# Reading a minibinder's interface with a SET domain protein

The target is a SET domain-containing protein from Geminigeraceae, or possibly one domain of it: MSGESRLDMDLLVAKSLLPGAGMGLFASRDFMEGETICRYESPLGTLTTKEAMQLEDKSFLMRLGPQKYIDLKNFPEVKARYINDCRQADRHNVRFQKKPDDGYADVIATRVIHSGEELYVDYGRLYWFGSKTLPSKLAVRSED

The starting minibinder has 63 residues: NKLTEEEQNIIEYGKLRKLSRKYKRLIKKLESSGAPEEAIQAAKSIRKEIRSEIDLLANVKSN

Backbone model:
Amino acid sequence: MSGESRLDMDLLVAKSLLPGAGMGLFASRDFMEGETICRYESPLGTLTTKEAMQLEDKSFLMRLGPQKYIDLKNFPEVKARYINDCRQADRHNVRFQKKPDDGYADVIATRVIHSGEELYVDYGRLYWFGSKTLPSKLAVRSED
Amino acid sequence: NKLTEEEQNIIEYGKLRKLSRKYKRLIKKLESSGAPEEAIQAAKSIRKEIRSEIDLLANVKSN
Repeated sequence: MSGESRLDMDLLVAKSLLPGAGMGLFASRDFMEGETICRYESPLGTLTTKEAMQLEDKSFLMRLGPQKYIDLKNFPEVKARYINDCRQADRHNVRFQKKPDDGYADVIATRVIHSGEELYVDYGRLYWFGSKTLPSKLAVRSED
Repeated sequence: NKLTEEEQNIIEYGKLRKLSRKYKRLIKKLESSGAPEEAIQAAKSIRKEIRSEIDLLANVKSN
């Protein structure tokens, strides 16, 4: 458990540079391209599709694969839950590497990330298709 | 020639939305024709499950 405190030496949760995004995750040191930064992993393991469908708040829900989902709504100590999507492909600097058999996803640097930079990942297009965020009806631009 | 997982999921999302609309129209027809309440509720239950699956796909980080 104290190992999560040591992640603070590599990563900092602070107010996102994306207006309206709340908190974000920042590098506290340099990361090399290809480096594993942290894990999107729940202490409770994974959910089935049926369990995931029952969640009222899916804001922190990730699909690992068939019948395997990770929900981090109740785990503010897991740093990966703070990684925002800026919705600008040229600014994405991490990706999820899914390990469904192991029950988590690694967060992998896709380029050099310097200390002080905010981490941005591509959540996937479907995340933004929710009725409140549909581009054609409720246009929500990252970073307005 | 192969679809990515994301592309497959987007196609599935579209299919489910189309099916939801078909069930919405079916429910309206059943109501207007005086169909038995059991038939109306069965159709509504099926559509509710379709809508739940749509909601899951549309709100999950899948990339």

The binder meets the site with two helices and a tail. Helix 1 lies against target R125, L126 and F129, helix 2 against M53 and K58, and the tail hydrogen-bonds to the backbone of target L61, R63 and Y123. All structures and binding effects here are computed, so experiments might tell a different story.

## 1. Positions 5, 6 and 61

What follows from swapping binder E to D at position 5, E to L at position 6 and K to T at position 61?

Prediction: This variant is expected to bind far more weakly, and it cannot be placed reliably. Originally, E5 pairs with target R63, E6 hydrogen-bonds to the target's R125 backbone, and the tail's K61 reaches target Y40. Any of the swaps could be responsible.

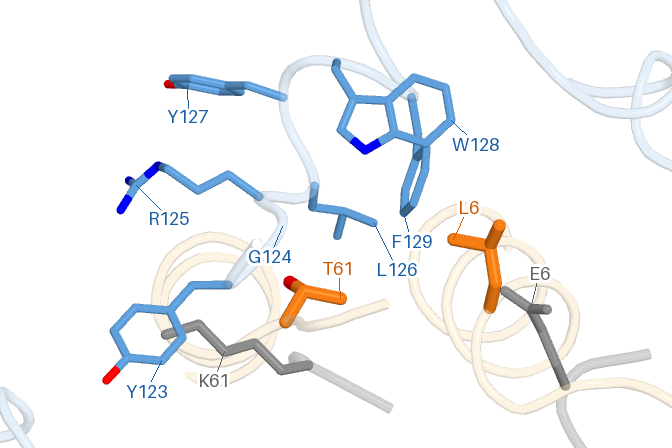
K to T at position 61 and E to L at position 6 near target Y123, R125 and Y127, with old side chains gray, new ones orange and target residues blue. The close-ups each come from a single predicted structure, whose polar contacts are dashed; a bond that most other predictions lack is treated as absent in the text.

## 2. Position 13

How does helix 1 take Y to D at position 13?

Prediction: The modelled interface deteriorates sharply, leaving no dependable pose. Y13 rests against target L126 and F129, and a short, charged side chain probably cannot cover that greasy patch.

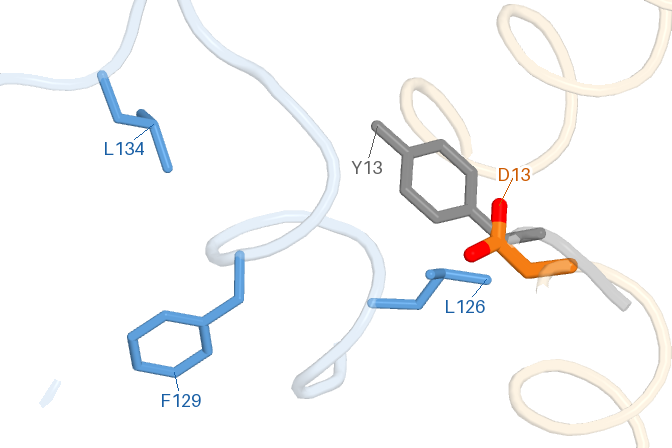
Y to D at position 13, beside target L126 and F129.

## 3. Positions 13, 56 and 60

What about Y to L at position 13, L to I at position 56 and V to K at position 60?

Prediction: Together they are predicted to be very harmful, and the binder's placement becomes uncertain. All three original residues make hydrophobic contacts. Lysine might be repelled by target R63, which V60 touches, but its effect is not isolated.

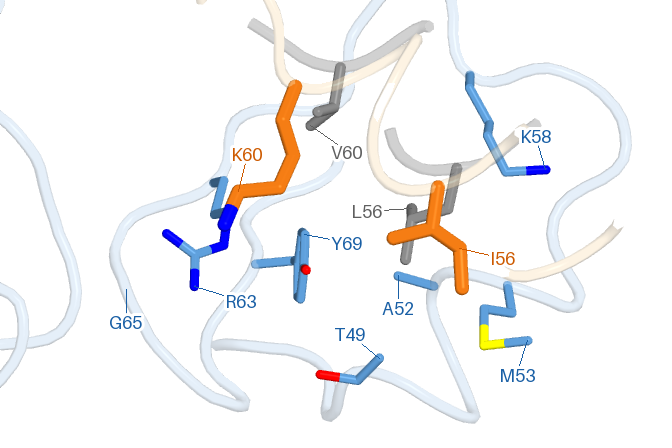
V to K at position 60 and L to I at position 56, overlaid on the earlier pose near target M53, R63 and Y69.

## 4. Position 5

What does E to G at position 5 do?

Prediction: The swap is expected to enhance affinity, and this variant becomes the working design. Helix 1 loses its salt bridge to target R63, but binder N9 and L57 now engage that arginine, and V60 gains a backbone hydrogen bond with target Y127. These gains may outweigh the lost bridge and some lost packing.

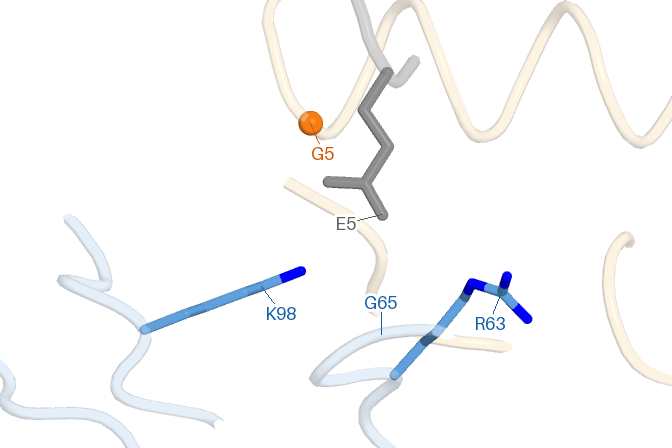
E to G at position 5, near target R63 and K98.

## 5. Position 9

How does N to L at position 9, in helix 1, fare?

Prediction: The variant is predicted to bind more tightly and is carried forward. A hydrogen bond to target R63 gives way to packing against both R63 and L126. Leucine plausibly suits the nonpolar surface formed by the arginine's stem and the neighbouring leucine.

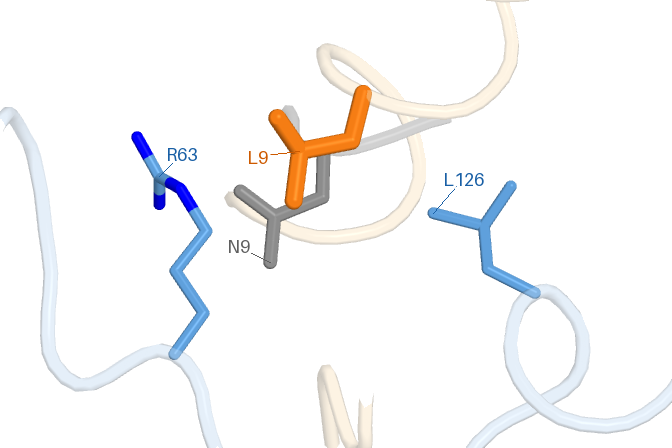
N to L at position 9, with target R63 and L126.

## 6. Positions 20, 55 and 62

What comes of S to Y at position 20, D to L at position 55 and S to D at position 62?

Prediction: Expected affinity drops steeply, and no trustworthy pose emerges. S20 has no lasting target contact, whereas D55 pairs with target K58 and the S62 backbone bonds to target K98 and Y123. Losing the salt bridge or disturbing the tail could each contribute.

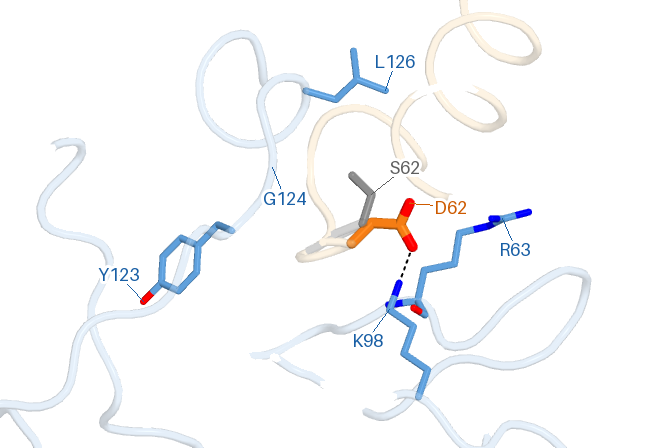
S to D at position 62, near target K98, Y123 and L126.

## 7. Position 56

What happens with L to N at position 56, in helix 2?

Prediction: Much weaker binding is predicted, without a settled pose. L56 nestles among target A52, M53, K58 and Y69. Asparagine is similar in size but polar, which suggests that this spot needs hydrophobic character.

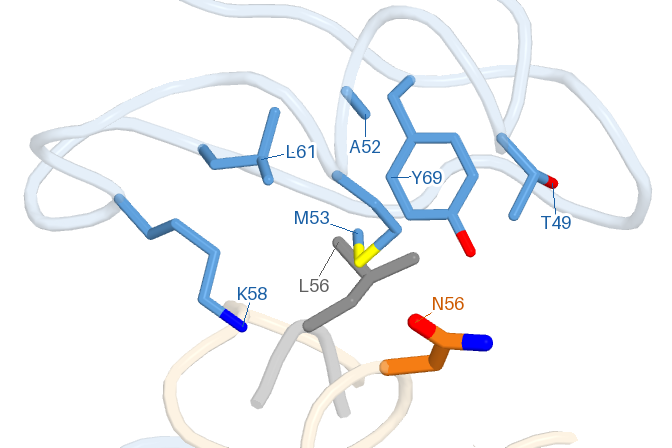
L to N at position 56, among target A52, M53, K58 and Y69.

## 8. Position 5

With L9 present, what does G to E at position 5 do?

Prediction: The modelled interface improves, and E5 rejoins the working design. Its salt bridge to target R63 returns, and binder I10 gains contact with target F129. Since glycine is favored alongside N9, context seems to matter: perhaps E5 and N9 compete for the arginine, while E5 and L9 can share it.

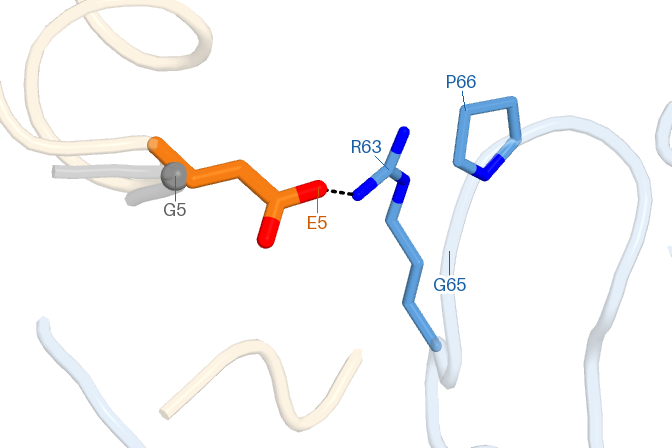
G to E at position 5, near target R63 and P66.

## 9. Position 52

Does S to L at position 52 matter?

Prediction: Expected affinity is about the same, and the swap is not kept. Leucine turns helix 2's glancing touch on target M53 into fuller contact, without evident benefit.

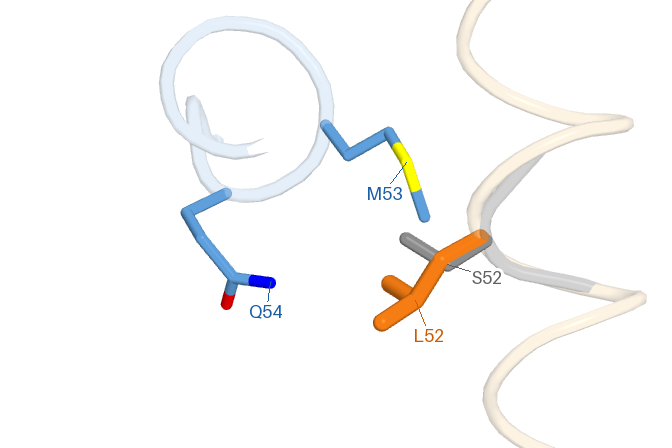
S to L at position 52, beside target M53 and Q54.

## 10. Position 52

And S to A at position 52?

Prediction: It is predicted to be harmless but no help, so serine stays. Like serine, the small alanine only grazes target M53.

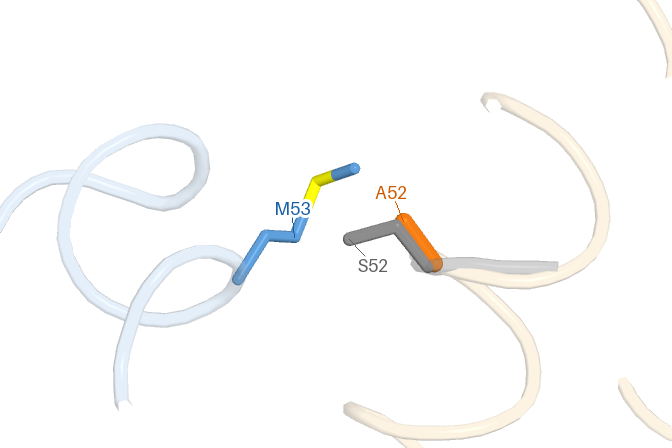
S to A at position 52, beside target M53.

## 11. Position 49

What does E to D at position 49 change?

Prediction: Modelled binding hardly moves, and E49 remains. Either acid on helix 2 merely brushes target M53, so shortening it probably costs little.

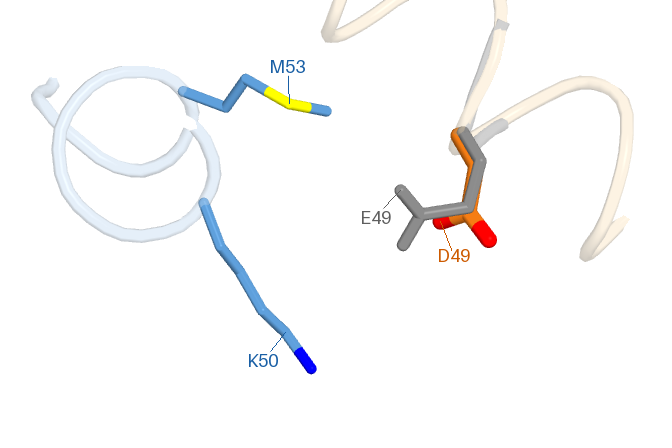
E to D at position 49, near target K50 and M53.

## 12. Positions 56, 60 and 63

How do L to E at position 56, V to M at position 60 and N to F at position 63 fare?

Prediction: They are expected to reduce affinity greatly, and the pose is unresolved. Glutamate puts charge at a hydrophobic position, methionine lengthens a packed side chain, and phenylalanine cannot make N63's side-chain hydrogen bonds to target D122. Their shares cannot be separated.

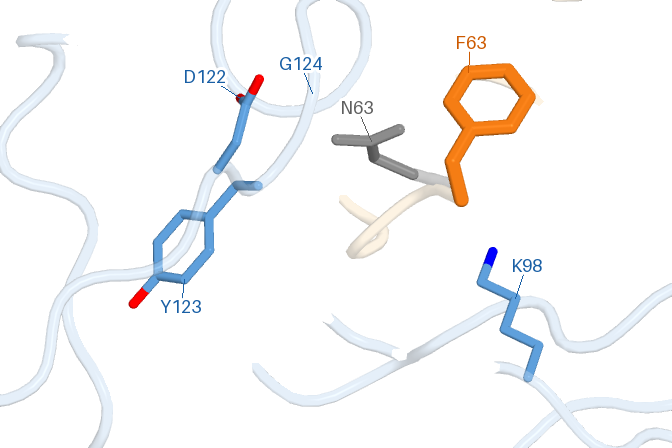
N to F at position 63, near target D122, Y123 and G124.

## 13. Position 61

How does the tail respond to K to P at position 61?

Prediction: The modelled interface deteriorates severely. Hydrogen bonds to target Y40 and the target's L61 backbone vanish, along with packing against L61 and M62. Proline lacks both lysine's reach and a backbone NH, which likely explains the damage.

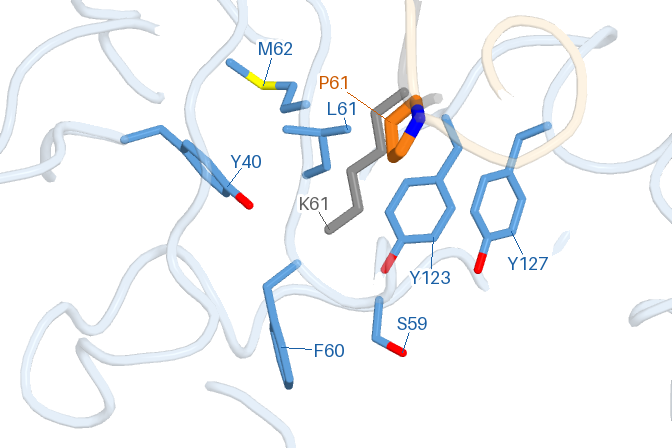
K to P at position 61, among target Y40, L61, M62 and Y127.

## 14. Position 57

What about L to M at position 57, in helix 2?

Prediction: The swap is predicted to be roughly neutral and is left behind. Both residues only skim target L126. Some tail contacts shift, apparently with little net effect.

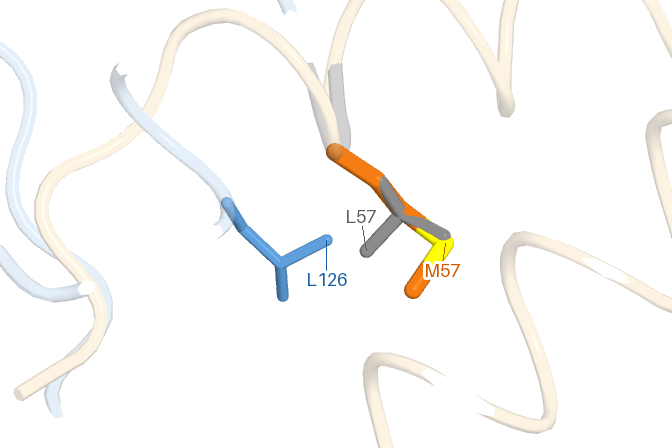
L to M at position 57, beside target L126.

## 15. Position 58

Does A to Q at position 58 make a difference?

Prediction: Computed binding is essentially unchanged, so alanine stays. Both residues touch target F129 and bond to G130 through the backbone. Glutamine's extra contact with G130 seems to add little.

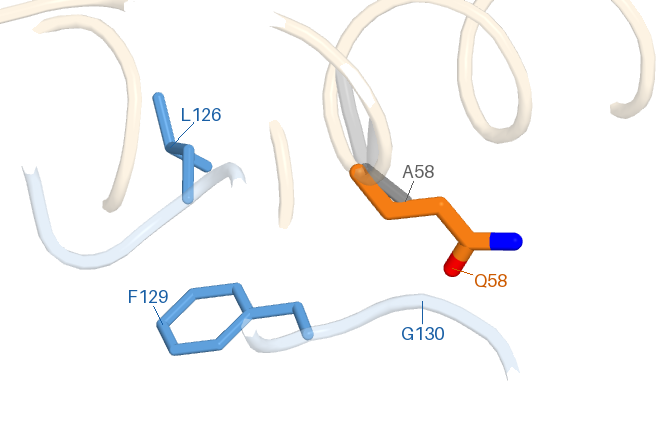
A to Q at position 58, near target F129 and G130.

## 16. Positions 11, 53 and 62

What results from I to K at position 11, E to H at position 53 and S to T at position 62?

Prediction: The combination is predicted to be helpful, and all three enter the working design. H53 settles against target M53, whose backbone gains a hydrogen bond from binder S52. T62 keeps serine's backbone bonds and touches target L126, perhaps through its added methyl group. K11 makes no persistent contact. The added packing may explain the gain, but no single swap can be credited.

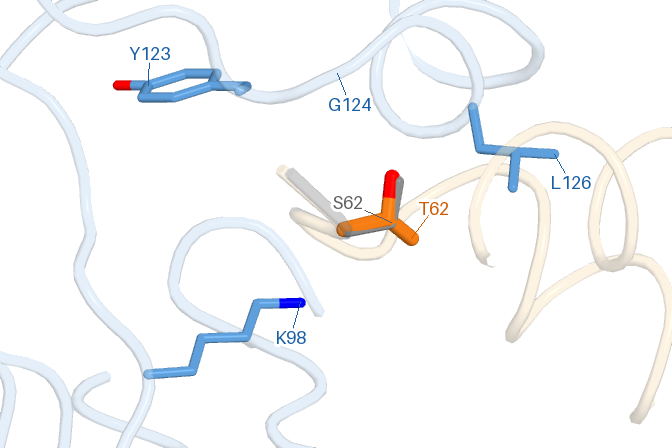
S to T at position 62, near target K98, Y123 and L126.

## 17. Position 57

How does L to F at position 57 fare?

Prediction: This variant is predicted to bind more weakly, so leucine stays. The ring scarcely reaches target Y69 and L126. Binder S52 loses its bond to target M53, while E5 and K61 gain polar contacts, so the contacts offer no clear explanation.

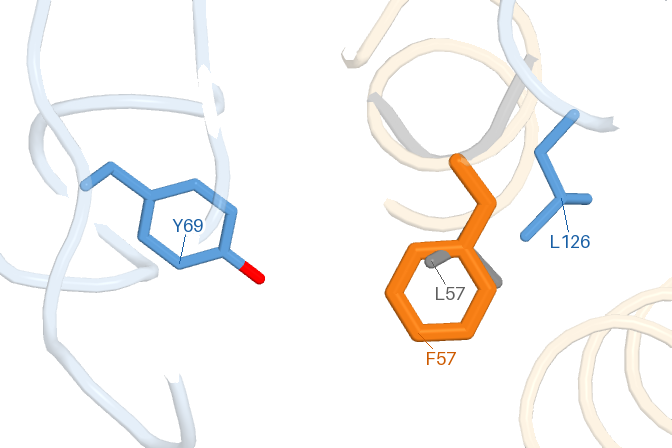
L to F at position 57, near target Y69 and L126.

## What this target wants

The best design overall is variant 16: NKLTEEEQLIKEYGKLRKLSRKYKRLIKKLESSGAPEEAIQAAKSIRKEIRSHIDLLANVKTN

It carries L9, K11, H53 and T62, and is predicted to bind far more tightly than the starting design.

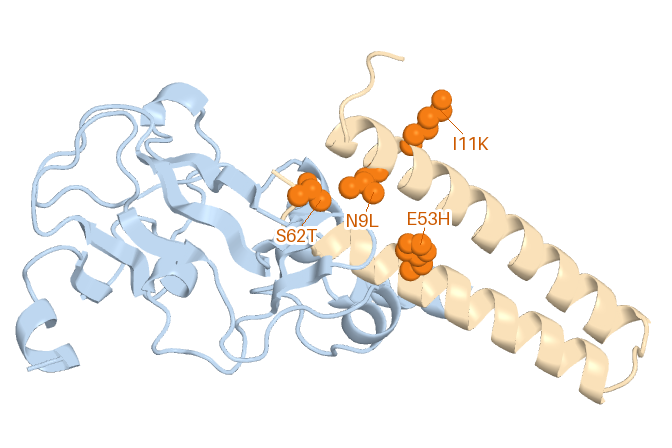
The final complex, with the target pale blue, the binder pale orange and side chains that differ from the start as orange spheres.

The predictions favor hydrophobic side chains on both binder helices: L9 against target R63 and L126, Y13 over L126 and F129, and L56 beside M53 and Y69. Around them, binder E5 (favored alongside L9) and D55 offer acids to target R63 and K58. H53 and T62 are favored as part of a set with K11.

In the tail, the predictions favor a backbone free to hydrogen-bond with the target, carrying nonpolar V60, long K61 and polar N63, although only position 61 is tested alone. The swaps tried at 49, 52 and 58 matter little. Those to avoid, on these predictions, are aspartate at 13, asparagine at 56, proline at 61 and, less severely, phenylalanine at 57.